Interviewer: A glutamate juts from a helix of the target, Moraxella plasmid stabilization protein, right beside a patch of leucines and valines. A nanobody faces that mixed surface, and these are the sequences, each numbered consecutively from its first residue.

Target: MYTIEFDPDYEQELEFILTGIVLDYTVAYAEKIVAIIDDTIQTLKHQPKLFAIYADVPMYRKFLIDGKYAIFYIANDDAKTVRIVHIFPAVRDLPYLLQ

Starting nanobody: QVQLQESGGGLVQPGGSLRLSCTASESIENILMIGWYRQISGKERELVARILLVRNFTDYSDSVKGRFTITRDNTKNTVYLQMNSLKRGDTAVYYCNAYQVRGGTLQEIWGQGTQVTVSS

Predicted starting complex, target first:
Amino acid sequence: MYTIEFDPDYEQELEFILTGIVLDYTVAYAEKIVAIIDDTIQTLKHQPKLFAIYADVPMYRKFLIDGKYAIFYIANDDAKTVRIVHIFPAVRDLPYLLQ
Amino acid sequence: QVQLQESGGGLVQPGGSLRLSCTASESIENILMIGWYRQISGKERELVARILLVRNFTDYSDSVKGRFTITRDNTKNTVYLQMNSLKRGDTAVYYCNAYQVRGGTLQEIWGQGTQVTVSS
């Protein structure tokens, strides 16, 4: 079973996204998005390679939340870790944001 | 996890004023949102006022607009609810609530509540 780690960049990016959700929608929707993220991350503890390598930046694997947000992570088999690195809105300029 | 401590509740006559305080155990600059909810006896907890701290955006329920004001003091890690022109219908337990991104998730934190009683 892999250990989950969260980068500070991810936590700042999540806070920015959730601020926008609360302003534009509801706190309940922000809670729903977080619940989906949490459930997916629990699966990664046992299946760290469940999602495909991101071809444009192959150090990362990517999954989508609600079709609207992309989460990037690194699975390290030697350390037995999954490091959650970034969350961005699903936009076509993702390789630029990952630099 | 952040902890919240309310104070300032009490007994006041109709038309009077009270100021509630909610002090956080860490910098409120690291908190996404702080708000006040109330529970009127026999009813569900309802939003009174909240502030989205990163954007300095405030939101009020219709029943308190123009009478209540939410403000903050970052140096004291405190959010205030100034309650003016109080009515008997404002009698409730008032709760401080916060949302914080921590440990990769969104955490909701509640204070213990403070009683406000508006009575002649």
């Amino acid at each position: 079973m892999y250990t989950i780690e969260f980068d500070p960049d991810y936590e700042q990016e999540l806070e920015f996204i959730l601020t926008g959700i609360v302003l534009d929608y509801t706190v309940a929707y922000a809670e729903k998005i977080v619940a989906i993220i949490d459930d997916t991350i629990q699966t990664l503890k046992h299946q760290p390679k469940l999602f495909a390598i991101y071809a444009d930046v192959p150090m990362y694997r990517k999954f989508l939340i609600d079709g609207k947000y992309a989460i990037f992570y690194i699975a390290n088999d030697d350390a037995k870790t999954v490091r959650i690195v970034h969350i961005f809105p699903a936009v076509r300029d993702l390789p630029y944001l990952l630099q | 996890q952040v902890q919240l401590q309310e104070s300032g509740g009490g007994l006041v006559q109709p038309g009077g004023s009270l100021r509630l305080s909610c002090t956080a155990s860490e910098s409120i600059e690291n908190i996404l949102m702080i708000g006040w909810y109330r529970q009127i006896s026999g009813k569900e907890r309802e939003l009174v006022a909240r502030i989205l701290l990163v954007r300095n955006f405030t939101d009020y329920s219709d029943s308190v607009k123009g009478r209540f004001t939410i403000t903050r003091d970052n140096t004291k890690n405190t959010v205030y609810l100034q309650m003016n022109s109080l009515k008997r219908g404002d009698t409730a337990v008032y709760y401080c609530n916060a949302y914080q991104v921590r440990g990769g998730t969104l955490q909701e934190i509640w204070g213990q509540g403070t009683q406000v009683t508006v009575s002649s």

How do they meet?

Designer: Every structure and outcome here is computed, not measured in an experiment. That glutamate is the target's Glu11, which hydrogen bonds to the backbone of the binder's Gly103 and Gly104 in CDR3. Elsewhere in that loop, Tyr99 bonds to the target's Glu31 and Thr105 to its Asp38. CDR1 and CDR2 cover the target's Leu18, Thr19, Leu23 and Val27. Each round makes substitutions in the binder and is compared with the reference, the best design so far.

Interviewer: Do L52I and G104D together impair binding?

Designer: Yes, severely, in the prediction. Leu52 in CDR2 rests on the target's Thr19 and Leu23, and Gly104 bonds to Glu11, but the variant finds no reliable placement. An aspartate near the target's acidic Glu11 and Asp38 is a plausible problem, though the two effects can't be separated.

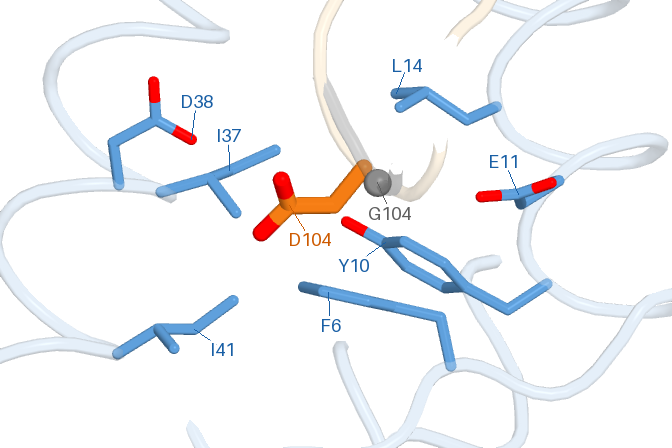
G104D overlaid on the earlier pose near the target's Glu11 and Asp38, with the old side chain gray, the new one orange and target residues blue. In every panel, a dashed line is a polar contact in that particular model; the discussion ignores those that don't recur across predictions.

Interviewer: Would you call V54L a stronger or weaker binder?

Designer: Weaker, as modelled. Val54 in CDR2 only grazes the target's Glu15, whereas leucine reaches its Phe16 and Thr19. But the binder's Tyr99 and Thr105 lose their hydrogen bonds, so the extra length may shift the whole fit.

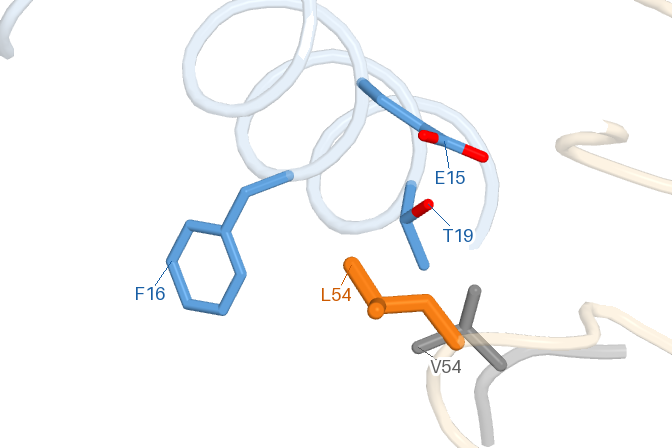
V54L beside the target's Glu15, Phe16 and Thr19.

Interviewer: I'm worried Y99F might wreck binding. Should I be?

Designer: Yes, binding is predicted to worsen sharply. Tyr99 lies against the target's Val27 and bonds to Glu31. Phenylalanine lacks only the hydroxyl, yet no dependable pose emerges, suggesting that Glu31 needs a polar partner here.

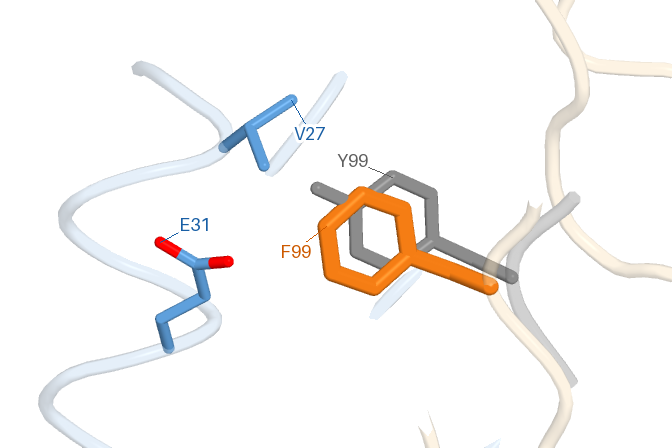
Y99F with the target's Val27 and Glu31.

Interviewer: Does L32F reduce affinity?

Designer: No, predicted affinity increases. Leu32 in CDR1 contacts just the target's Leu18, while phenylalanine spans Glu15, Leu18, Thr19 and Val22. The broad ring probably buries more of this helix face. The binder's Tyr99 also settles against Glu31. This becomes the reference.

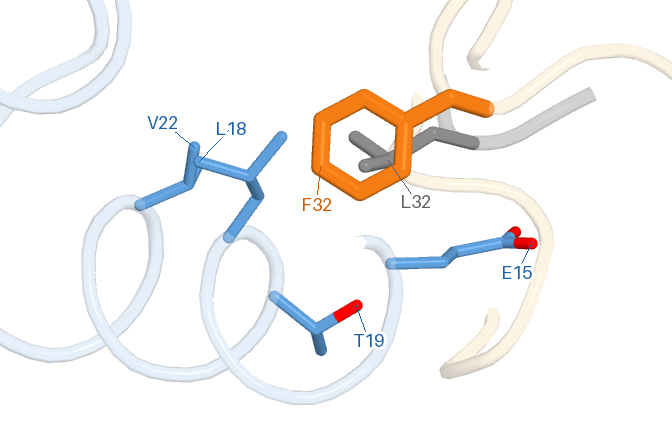
L32F with the target's Glu15, Leu18, Thr19 and Val22.

Interviewer: Would a variant with Y99H and G103N bind less well than the reference?

Designer: Yes, much less well, the model says. Asn103 keeps the backbone bond to the target's Glu11, but His99 hardly reaches Val27 or Glu31 and loses tyrosine's hydrogen bond. The shorter side chain is the likelier cause, although neither substitution is tried alone.

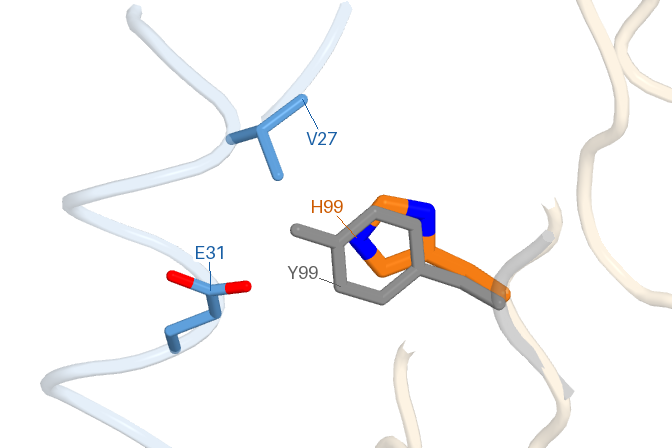
Y99H with the target's Val27 and Glu31.

Interviewer: Does G104T impair binding?

Designer: Yes, the predicted loss is large. Threonine gives up glycine's bond to the target's Glu11, instead meeting Phe6 and Ile41 and bonding to Asp38. The binder's Tyr99 loses Glu31, and its Met33 moves from Val27 to Val22. The new side chain seems to make room by displacing the binder.

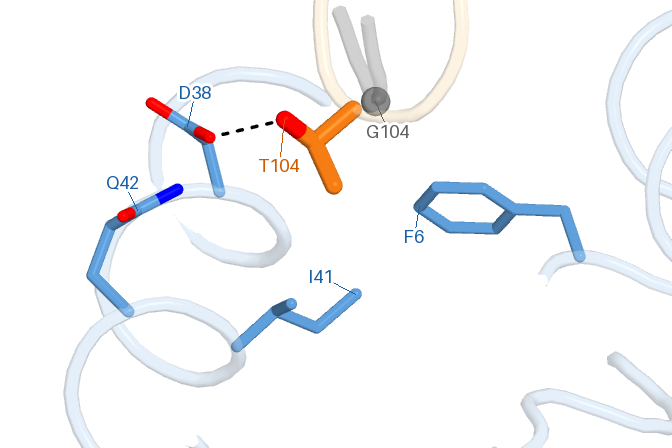
G104T near the target's Phe6, Asp38 and Ile41, with the old binder overlaid on the new pose.

Interviewer: Is G103P stronger or weaker?

Designer: Weaker, by prediction. Proline has no backbone NH to donate, which probably explains why the bond to the target's Glu11 disappears. Pro103 merely brushes Asp38, and the binder's Tyr99 again parts from Glu31.

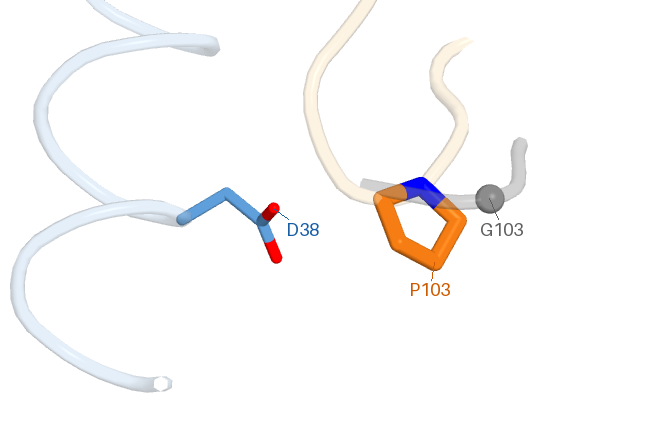
G103P near the target's Asp38, with the old binder overlaid on the new pose.

Interviewer: Should I worry about Y99R with V101I?

Designer: No, the pair should enhance predicted binding. Arg99 replaces tyrosine's packing and hydrogen bond with a salt bridge to the target's Glu31. Ile101, also in CDR3, keeps valine's contacts with Leu14 and Glu15 and adds Glu11. Opposite charge and a slightly fuller side chain both make sense here, but neither can take the credit alone. Both join L32F in the new reference.

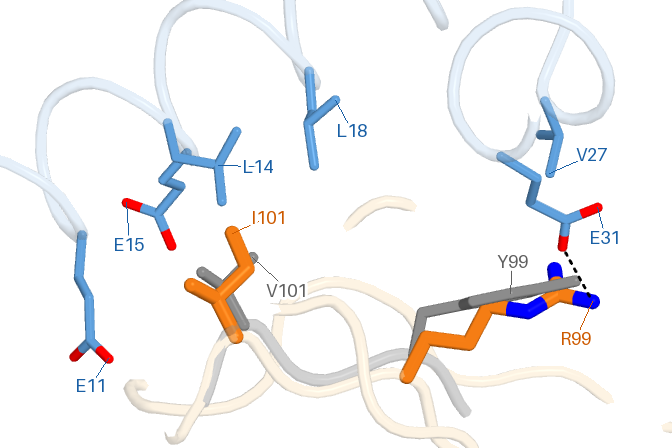
Y99R and V101I with the target's Glu11, Leu14, Glu15 and Glu31.

Interviewer: Do V54L and G104T together reduce affinity?

Designer: Yes, computed affinity falls steeply. Leu54 leaves the target's Thr19 for Glu15 and Phe16. Thr104 exchanges Glu11 for Phe6, Ile37, Asp38 and Ile41, while the binder's Ile101 slides from Glu11 and Leu14 to Leu18. Each substitution has already fared badly alone.

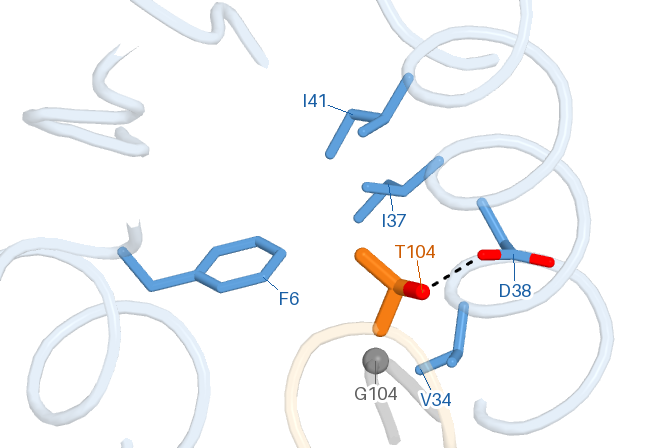
G104T near the target's Phe6, Ile37, Asp38 and Ile41, with the old binder overlaid on the new pose.

Interviewer: Would G103P bind less well now that Arg99 and Ile101 are present?

Designer: Yes, it is still expected to bind less well. The bond to the target's Glu11 again gives way to a faint touch on Asp38. The binder's Phe32 also loses Glu15 and its Leu52 loses Leu23, so the disturbance appears to spread beyond CDR3.

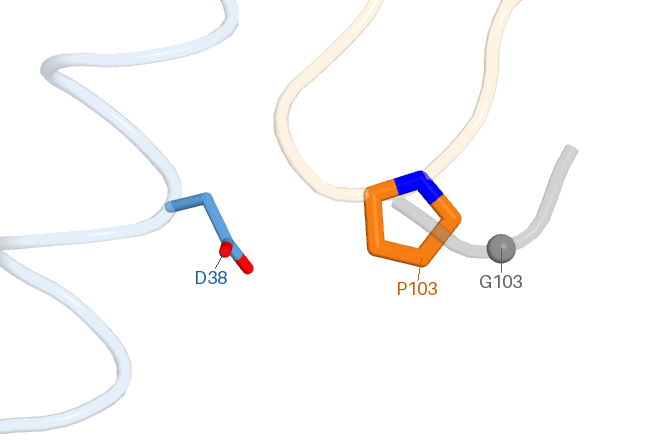
G103P beside the target's Asp38, with the old binder overlaid on the new pose.

Interviewer: Does R102G impair binding?

Designer: No, predicted binding is left about intact. Arginine and glycine alike only skim the target's Glu11, so this CDR3 side chain apparently contributes little despite its charge. The binder's Ile101 loses Leu14, and the reference stays.

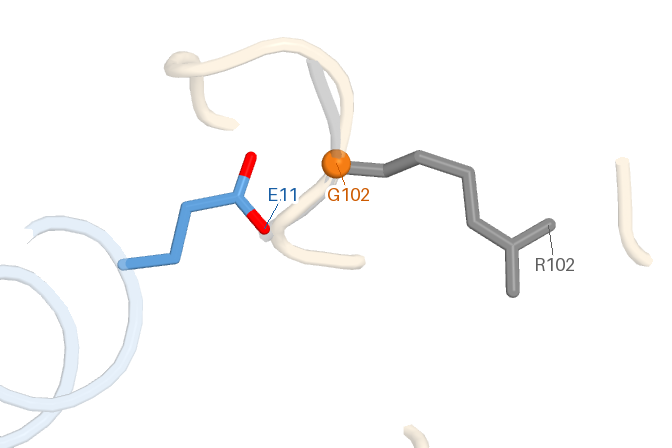
R102G beside the target's Glu11.

Interviewer: Stronger or weaker with V54L and I101L?

Designer: Much weaker, as computed. Leu54 again swaps the target's Thr19 for Glu15 and Phe16. Leu101 abandons Glu11, Leu14 and Glu15 for Leu18, and both binder glycines lose their bonds to Glu11. That suggests the loop is no longer properly seated.

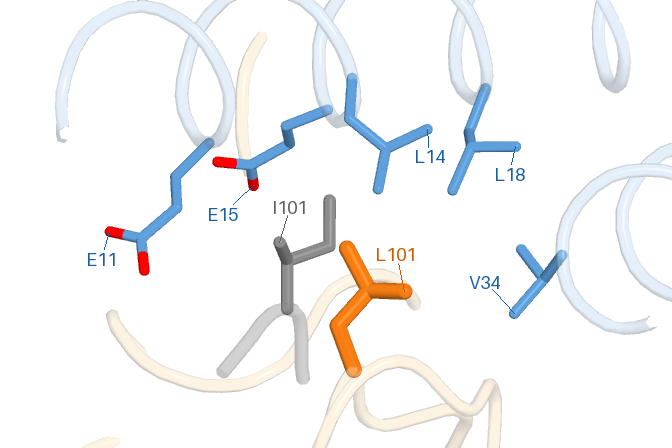
I101L with the target's Glu11, Leu14, Glu15 and Leu18.

Interviewer: Could F57H wreck binding?

Designer: It is predicted to worsen it, though less drastically. Histidine in CDR2 contacts the target's Leu23 just as phenylalanine does, but a smaller, polar ring probably suits that greasy side chain less. The binder's Ile101 also loses Glu11.

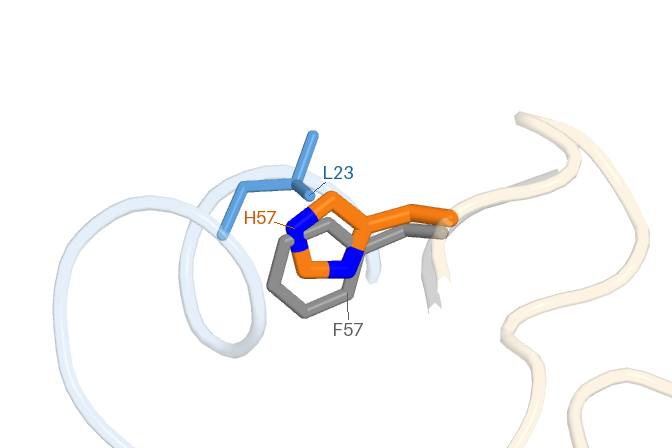
F57H against the target's Leu23.

Interviewer: Does G104T alone reduce this reference's affinity?

Designer: Yes, modelled affinity drops a long way. Threonine again bonds to the target's Asp38 and lodges among Phe6, Ile37 and Ile41, at the expense of Glu11. The binder's Ile101 comes off Glu11 and Leu14. Extra contacts at one position needn't make a better interface.

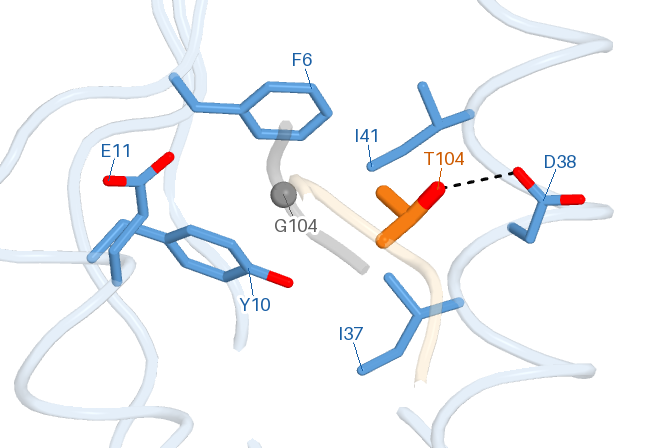
G104T with the target's Phe6, Glu11, Ile37, Asp38 and Ile41.

Interviewer: Would F57H with G103P bind less well?

Designer: Yes, less well, by prediction. His57 stays on the target's Leu23, and Pro103 forfeits the bond to Glu11. The binder's Thr105 gains a bond to Glu31, but that evidently doesn't offset two substitutions that are each unfavorable alone.

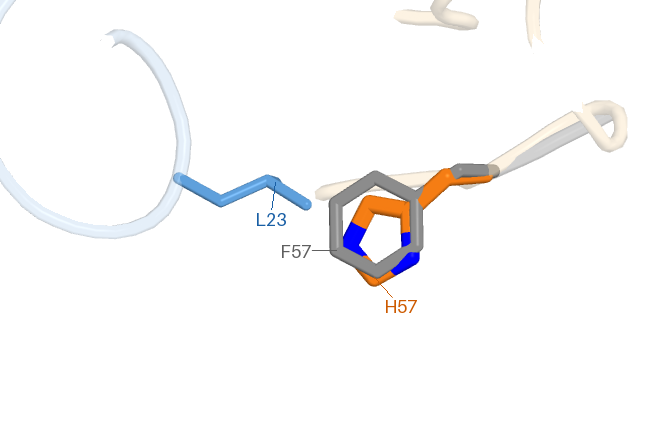
F57H at the target's Leu23, with the old binder overlaid on the new pose.

Interviewer: Do E29S and Q100K impair binding?

Designer: Yes, heavily, in the model. Neither binder position, 29 in CDR1 or 100 in CDR3, makes a lasting target contact before or after. Yet the binder's Ile101, Gly103 and Gly104 all lose the target's Glu11. Direct contacts don't explain why, though altered loop shape is a possibility.

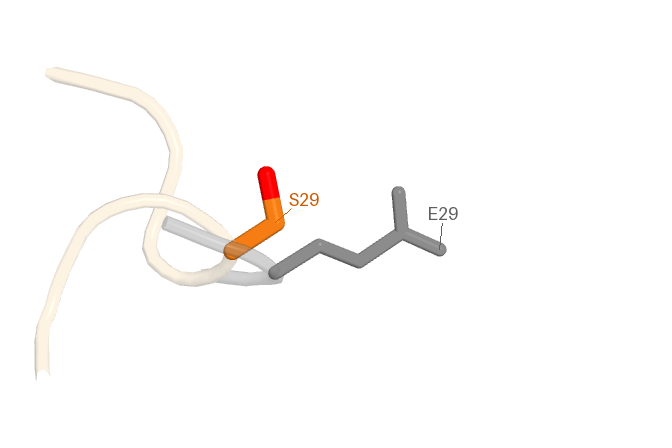
E29S, with no target residue close enough to be drawn.

Interviewer: How would you call F32I with G104Y, stronger or weaker?

Designer: Far weaker, as predicted, with no trustworthy pose. The pair removes the ring covering the target's Glu15, Leu18, Thr19 and Val22, and puts a bulky side chain where glycine approaches Glu11. Either could be responsible.

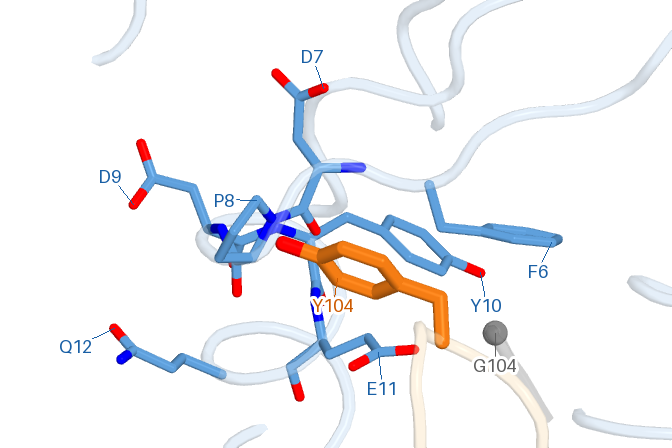
G104Y overlaid on the earlier pose near the target's Phe6, Tyr10 and Glu11.

Interviewer: Should I be worried about I101L alone?

Designer: Yes, predicted binding suffers greatly. Leucine keeps the target's Leu14 and Glu15 but loses Glu11, as do both binder glycines. Valine and isoleucine branch next to the backbone and leucine doesn't, so that branching may help hold the loop in shape.

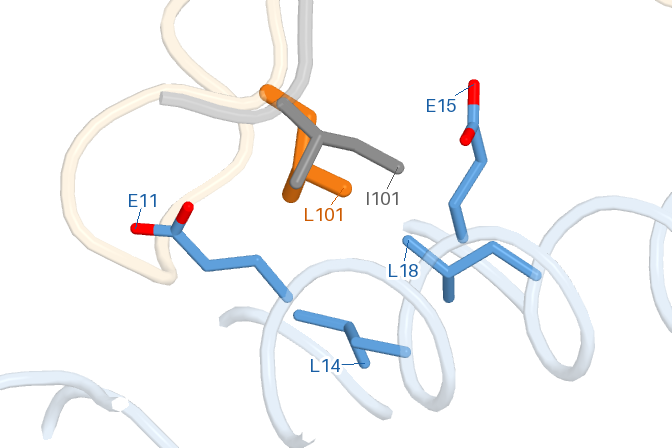
I101L with the target's Glu11, Leu14, Glu15 and Leu18.

Interviewer: Does M33I reduce affinity?

Designer: Yes, predicted affinity decreases sharply. Both side chains at this CDR1 position contact the target's Val27, and the only contact lost is between the binder's Ile101 and Glu11. That hardly explains so large a drop, though methionine's flexibility may matter.

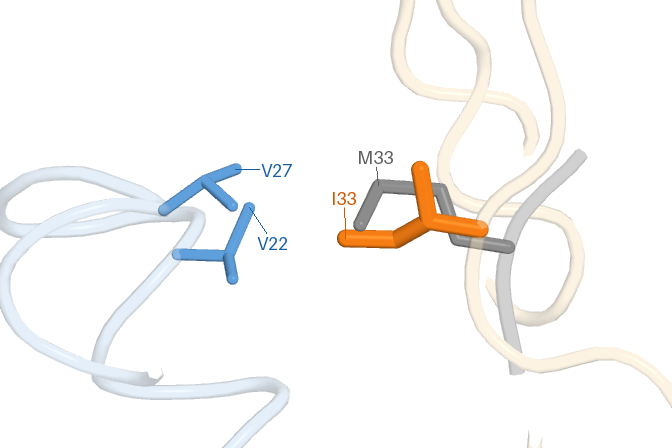
M33I with the target's Val22 and Val27.

Interviewer: Which design comes out best overall?

Designer: The one carrying L32F, Y99R and V101I. It is predicted to bind far better than the start, with a confidently modelled interface.

Its sequence is: QVQLQESGGGLVQPGGSLRLSCTASESIENIFMIGWYRQISGKERELVARILLVRNFTDYSDSVKGRFTITRDNTKNTVYLQMNSLKRGDTAVYYCNARQIRGGTLQEIWGQGTQVTVSS

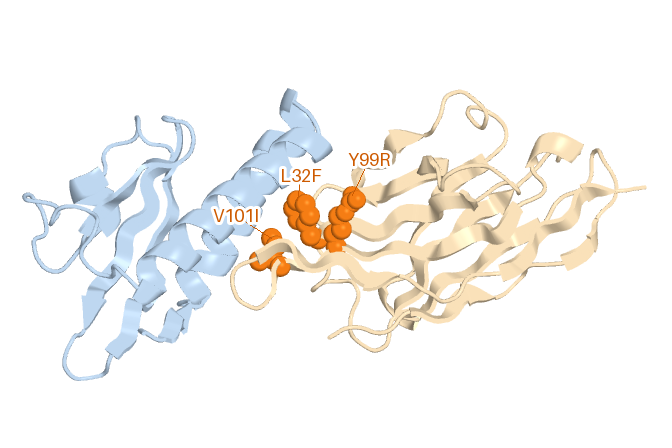
The final complex, with the target pale blue, the binder pale orange and side chains that differ from the start as orange spheres.

Interviewer: So what does this target want from a binder?

Designer: The predictions favor a CDR3 that grips the target's acidic residues. Gly103 and Gly104 offer their backbone to Glu11, Thr105 bonds to Asp38, and position 99 needs a long polar partner for Glu31, arginine in the best design. Position 101 suits a side chain branched near the backbone, such as isoleucine, against Leu14 and Glu15.

They also favor hydrophobic cover alongside that grip. The binder's Phe32 spreads over the target's Leu18 and Val22, Met33 meets Val27, Leu52 and Phe57 meet Leu23, Val54 meets Thr19, and Leu106 lies on Leu18 and Val34.

They argue against replacing Gly104, and against proline at 103, leucine at 54 or 101, phenylalanine at 99, histidine at 57 and isoleucine at 33. Above all, they disfavor gaining new contacts at the cost of the backbone bonds to the target's Glu11.